Side chains at a nanobody interface with a 2Fe-2S ferredoxin-type protein

The target, a 2Fe-2S ferredoxin-type domain-containing protein from Chlorobiales: MRIEITVRYGNGKEKCVTIETENVTQRSLQDLALDEGVQIGGACGGIGLCTTCRVQVTRGAEHLPPLTRAEKEFLAQKLLNSQERLACQIAPQSDLSVVLDK

The starting binder, a nanobody of 119 residues: QVQLVESGGGLVQPGGSLRLSCAASGSISKFYYMGWYRQAPGEQRESVASMLLDFMTHYADSVKGRFTISRDNAKNTVALQMNSLKPEDTAVYYCHAISLEGGRDEQYWGQGTQVTVSS

Folding the sequences together gives this model.
Amino acid sequence: MRIEITVRYGNGKEKCVTIETENVTQRSLQDLALDEGVQIGGACGGIGLCTTCRVQVTRGAEHLPPLTRAEKEFLAQKLLNSQERLACQIAPQSDLSVVLDK
Amino acid sequence: QVQLVESGGGLVQPGGSLRLSCAASGSISKFYYMGWYRQAPGEQRESVASMLLDFMTHYADSVKGRFTISRDNAKNTVALQMNSLKPEDTAVYYCHAISLEGGRDEQYWGQGTQVTVSS
Repeated sequence: MRIEITVRYGNGKEKCVTIETENVTQRSLQDLALDEGVQIGGACGGIGLCTTCRVQVTRGAEHLPPLTRAEKEFLAQKLLNSQERLACQIAPQSDLSVVLDK
Repeated sequence: QVQLVESGGGLVQPGGSLRLSCAASGSISKFYYMGWYRQAPGEQRESVASMLLDFMTHYADSVKGRFTISRDNAKNTVALQMNSLKPEDTAVYYCHAISLEGGRDEQYWGQGTQVTVSS
């Protein structure tokens, strides 16, 4: 399984981090990114009740778990858009590409 | 400039109750998230209770049934009613809030209030 994280900075610079793991994991994208030195939000401690861990999913969205109740409410309140997921609420099961705006 | 100010901490005997309150000062957008964290000496900070959009709540398993989070939207405050307190609830309790400002999450933390549960 190959996970690509593109980190975009406000100055136009980008950093790409690639995570390769052999098997399905119960670990969230947020936790996997942190192991590679990429902090994706974390204000709510990974319980899925804030949007600080938002990422834009550019590839692999069809293999992600359904939206959580909080994610559905965030979408309805326009606190997330339709291409965004909470990194703490997704455990990648297949190849995934995301963008994180810093 | 936004500041969160906690109040209501103190010393209480086991089985007792305390009510923590947190008020925001300054010119404020509404927070879409408010909550409480705690940290005991030598331990990591942990989420205790939180509220999303005035209705969706989460509690740590260790406090379920004993603690109740509530918000007063008219006063832009959040409170934590703590009943049946135990010595393991001893910690500094922090107020936490998040707003969405211009597409960015802005986080706010209070200075903390000490809760001590001891005979």

The site combined target loops, including A43, C44, I47, L49 to T52 and L79, with a helical stretch bearing R69, A70, E73, F74 and Q77, and with R54 on a strand. Numbering is sequential along each chain and follows no antibody scheme. Every structure and binding outcome here was predicted from a model of the interface, not measured.

1. The first step made F55Y, L100Q and D105W in the starting binder. F55 in CDR2 had touched target E73, and L100 in CDR3 target L79, while D105 had hydrogen-bonded to target T51 and T52 and formed a salt bridge with R54. Predicted binding was weaker, so the start remained the working design. No reliable pose emerged, but tryptophan cannot form a salt bridge, which was one plausible cost.

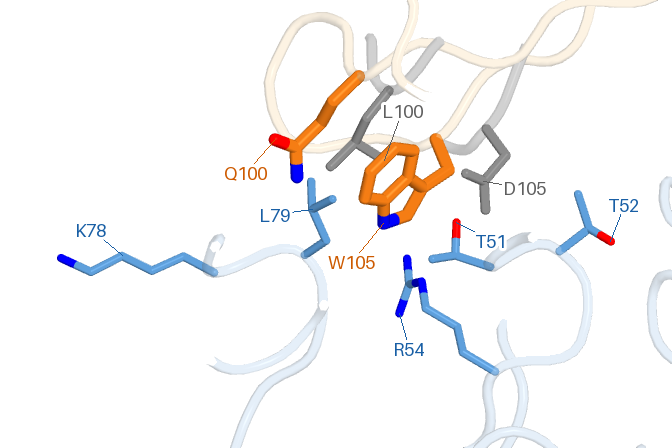
D105W and L100Q near target T51, T52, R54 and L79, with old side chains gray, new ones orange and target residues blue. Each close-up shows one of several predicted models, with close polar atoms joined by dashes; the text follows the consensus of the predictions, so the two can differ.

2. Next came Y32F, L53I and F55Y. Y32 in CDR1 had lain against target C50, F74 and L79 and hydrogen-bonded to T51; L53 had met target E73 and Q77, and F55 had met E73. The variant ranked worse and was dropped. Its placement was uncertain, though removing the tyrosine hydroxyl may have cost the bonding to target T51.

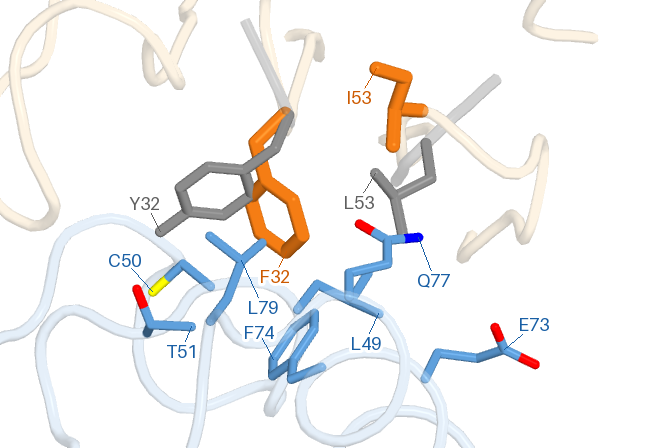
Y32F and L53I beside target C50, T51, E73, F74, Q77 and L79.

3. D54S changed a CDR2 residue with no persistent target contact. It was predicted to be harmless but brought no gain, and was not kept. The model could not place the variant with confidence, yet the result suggested that this negative charge was dispensable.

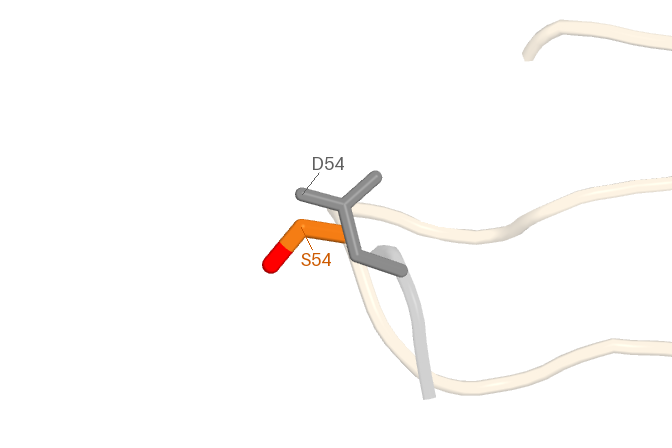
D54S, with no target residue near enough to be drawn.

4. S50V, M56K and D105S were tried together. In CDR2, S50 had grazed target I47 and L49, and M56 had rested on target L49, R69 and A70; D105 had held target T51, T52 and R54. Predicted affinity fell, and the set was discarded. The new contacts were unclear, but serine gave up the charge that paired with target R54, and lysine may have been repelled by target R69.

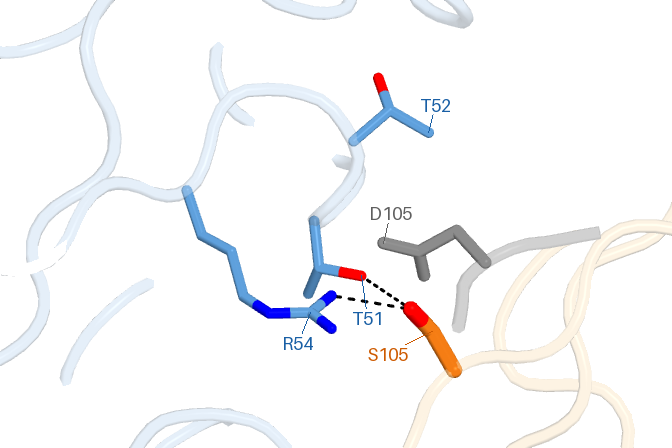
D105S with target T51, T52 and R54.

5. Y32E, S50P and F55L replaced the ring beside target C50, F74 and L79, the serine near target I47, and the ring on target E73. The combination was predicted to diminish binding and was left behind. With no dependable pose, possible causes included a charge on a largely nonpolar patch and a proline straining the binder's backbone.

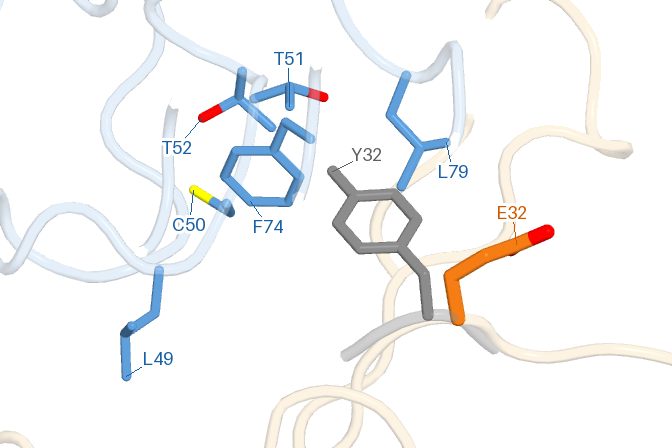
Y32E laid onto the earlier design's pose, near target C50, T51, F74 and L79.

6. This step combined Y33E, L52G and Q107Y. Y33 in CDR1 had contacted target C44 and L49, L52 in CDR2 target L49, A70 and F74, and Q107 in CDR3 target A43. The variant ranked worse, and the working design stood. Its geometry was unresolved, although stripping two large side chains from around target L49 probably sacrificed nonpolar packing.

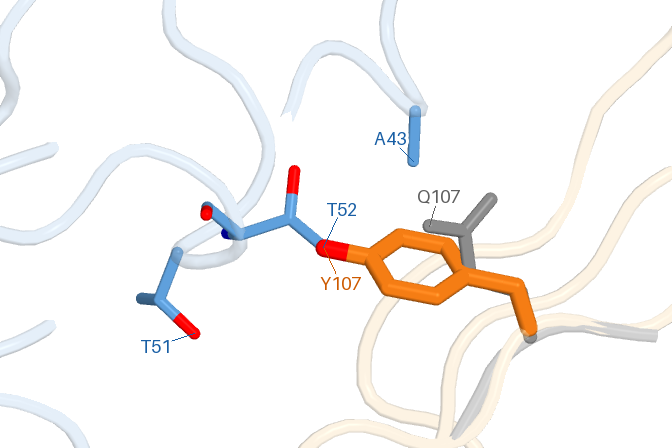
Q107Y superimposed on the earlier design's pose, with target A43, T51 and T52.

7. L52T, H58Y and Q107E altered the leucine on target L49, A70 and F74, the CDR2 histidine on target I47, and the glutamine on target A43. Predicted binding was about the same, and none was adopted at this step. No trustworthy pose showed whether each was neutral or their effects cancelled.

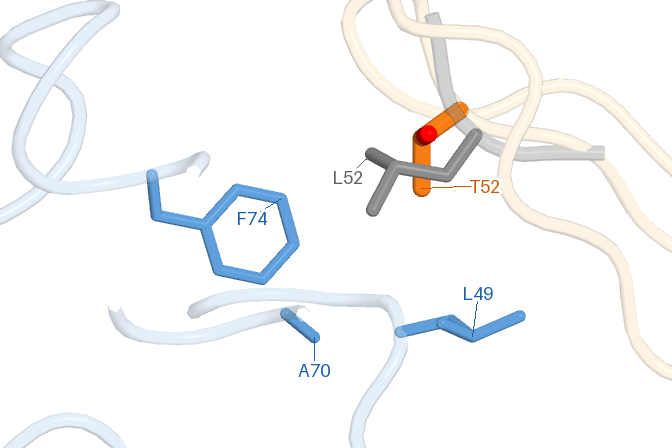
L52T beside target L49, A70 and F74.

8. S50I, M56Q and D105H revisited the serine skimming target I47 and L49, the methionine on target L49, R69 and A70, and the aspartate paired with target R54. The set was predicted to be harmful and was rejected. Its contacts could not be assigned. All three replacements of D105 had removed its negative charge and ranked worse, which suggested that the charge mattered, although each came with other substitutions.

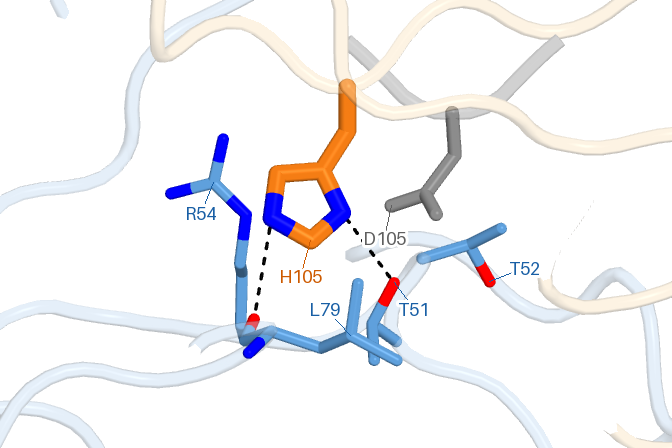
D105H near target T51, T52, R54 and L79.

9. D54S, H58Y and L100R followed. D54 had lacked a lasting partner, H58 had touched target I47, and L100 had touched target L79. Predicted binding was far stronger, and this became the working design. S54 still had no stable contact, and Y58 stayed on target I47. R100 kept the packing against target L79 and added hydrogen bonds to that residue's backbone and to target T51, while the backbone of binder G103 gained one to target R54.

Arginine offers a long nonpolar stem with hydrogen-bond donors at its tip, which may have outweighed its closeness to the positive target R54. D54S had been neutral alone and H58Y had been part of a neutral set, so L100R was a likely contributor, but no variant isolated it.

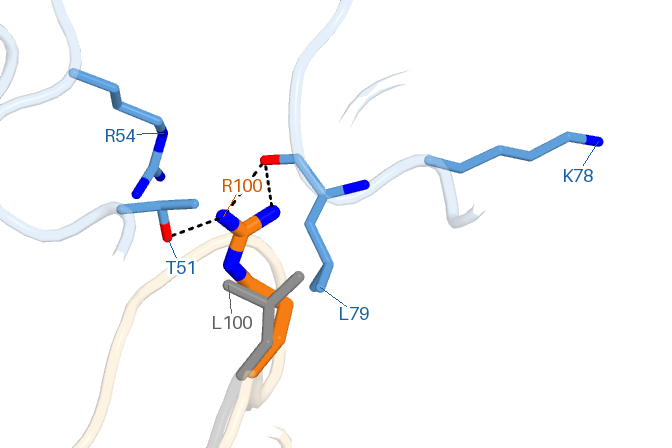
L100R among target T51, R54, K78 and L79.

10. L52T was made alone, at a leucine that now lay against target L49 and F74. Predicted affinity rose, and the substitution was carried forward. The threonine retained only the contact with target L49, and binder D105 lost its packing on target T51. These losses did not explain the gain, though a smaller, more polar residue may have suited the approach to the target helix.

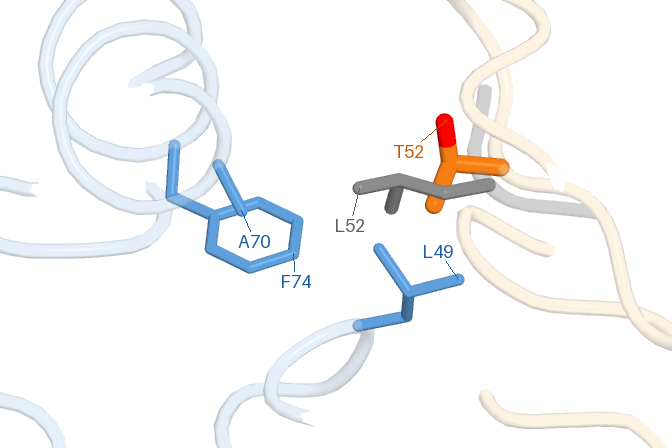
L52T with target L49, A70 and F74.

11. Q107E, also made alone, changed the glutamine resting on target A43. Predicted affinity held roughly steady, so the working design kept its glutamine. Glutamate, which has nearly the same shape, made the same contact, and its charge apparently found no partner.

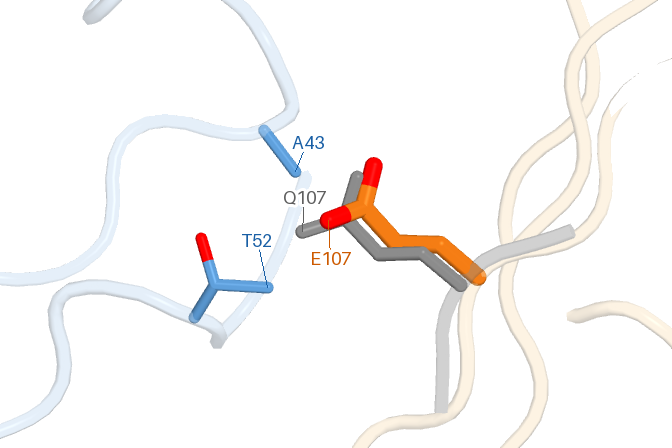
Q107E near target A43 and T52.

12. S50A, F55G and Q107E came together. S50 had brushed target I47 and L49, F55 by now had no consistent contact, and Q107 had met target A43. The variant ranked about the same and was set aside. A50 only grazed target I47, G55 had no regular partner, and E107 remained on target A43. The ring at binder position 55 thus seemed unnecessary in this design.

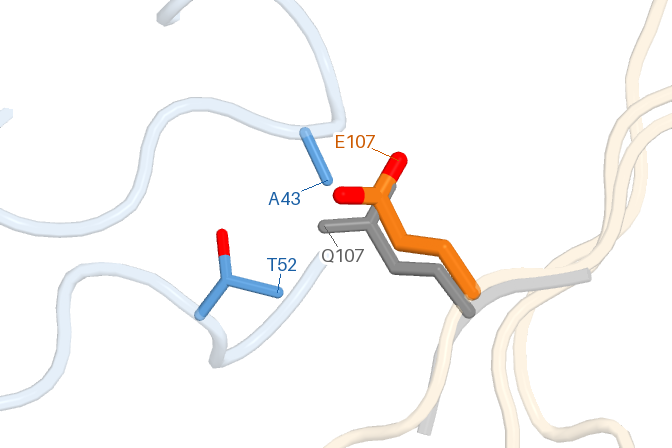
Q107E alongside target A43 and T52.

13. T57L, Y58R and R100Y replaced a CDR2 threonine lightly touching target L49, the tyrosine on target I47, and the arginine bonded to target T51 and L79. Predicted binding was far weaker, and nothing was kept. The model gave no firm pose. Tyrosine probably could not reproduce the arginine's hydrogen bonds, and a charged residue may have covered target I47 less well than a ring.

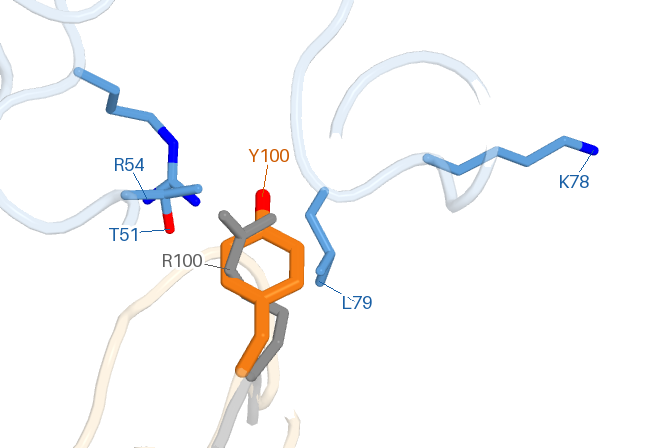
R100Y with target T51, R54, K78 and L79.

14. Y32R, S50G and I98V were next. Y32 had packed against target C50, T51, F74 and L79 and hydrogen-bonded to T51; S50 had skimmed target I47 and L49; and I98 in CDR3 had touched target C50. Predicted affinity fell sharply, leaving the working design unchanged. The new contacts were uncertain. As in step 5, a charged residue had displaced the ring at binder position 32, a plausible cost, but the shorter valine or the flexible glycine could also have contributed.

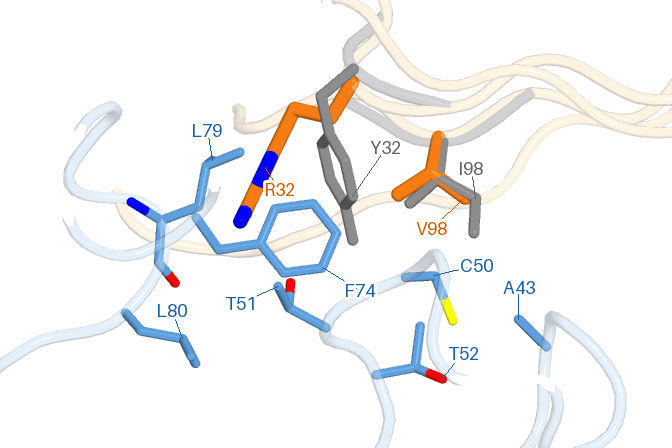
Y32R and I98V laid onto the earlier design's pose, near target C50, T51, F74 and L79.

15. Of the residues changed by I28V, Y33F and E106V, only Y33 had steadily touched the target, at C44, L49 and C50. The set was predicted to be harmless, without a gain, and was not retained. F33 kept all those contacts, and neither valine found a lasting one. The ring at binder position 33 therefore appeared to matter more than its hydroxyl.

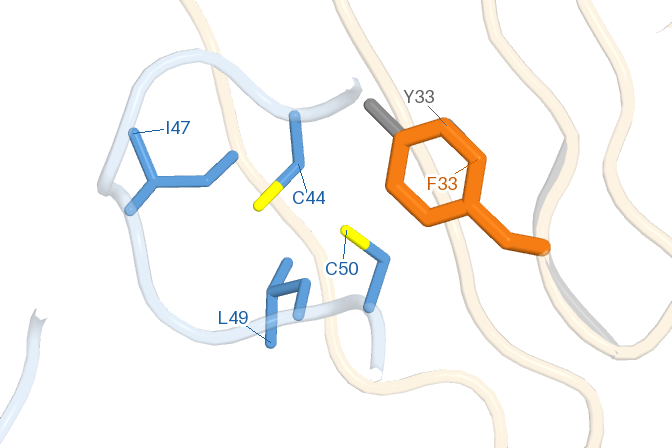
Y33F beside target C44, I47, L49 and C50.

16. M56I, E106T and Q107E changed the methionine on target L49, R69, A70 and E73, a CDR3 glutamate with no regular partner, and the glutamine on target A43. Together they were predicted to boost binding, and all entered the working design. The contacts at these positions were unchanged. Nearby, however, binder T52 gained packing on target F74 and a hydrogen bond to target E73, and the backbone of binder L53 also bonded to E73. The shorter, branched isoleucine may have let CDR2 settle against the helix. Q107E alone had been neutral, but the effects of M56I and E106T were not separated.

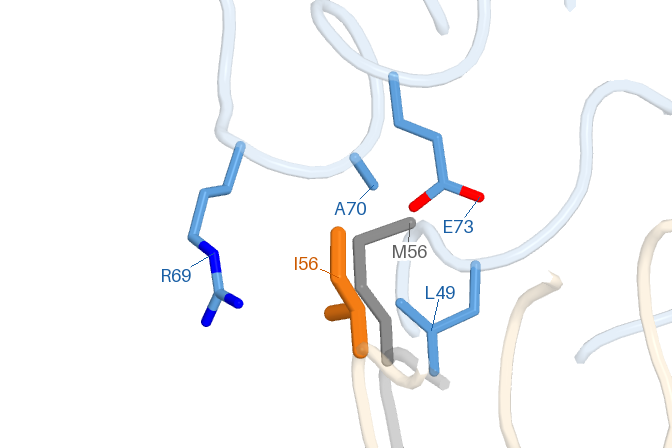
M56I with target L49, R69, A70 and E73.

The best design came from step 16 and carried L52T, D54S, M56I, H58Y, L100R, E106T and Q107E. Its predicted binding was far stronger than that of the start, and its interface was modelled with confidence.

Its sequence: QVQLVESGGGLVQPGGSLRLSCAASGSISKFYYMGWYRQAPGEQRESVASMTLSFITYYADSVKGRFTISRDNAKNTVALQMNSLKPEDTAVYYCHAISREGGRDTEYWGQGTQVTVSS

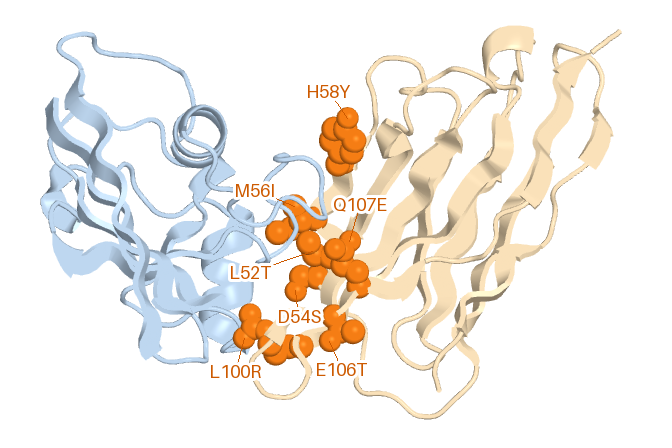
The whole final complex, with the target pale blue, the binder pale orange and side chains that differ from the start as orange spheres.

The predictions favored a binder that surrounded target T51 with hydrogen bonds: tyrosine at 32, also covering target F74 and L79; arginine at 100, also reaching the backbone of target L79; and aspartate at 105, also pairing with target R54. Over the nonpolar target residues C44, I47, L49 and C50, the favored design placed aromatic rings at 33 and 58 and isoleucine at 98, while binder Y37, H96 and either glutamine or glutamate at 107 met target A43. Against the helix, the predictions favored compact, branched side chains, with threonine at 52 bonding to target E73 and isoleucine at 56 packing beside it.

Binder positions 28, 54, 55 and 106 tolerated change in at least some combinations. The changes to avoid, inferred only from grouped substitutions, were charged residues at 32, 33, 56 or 58, glycine at 52, and loss of the arginine at 100 or the aspartate at 105.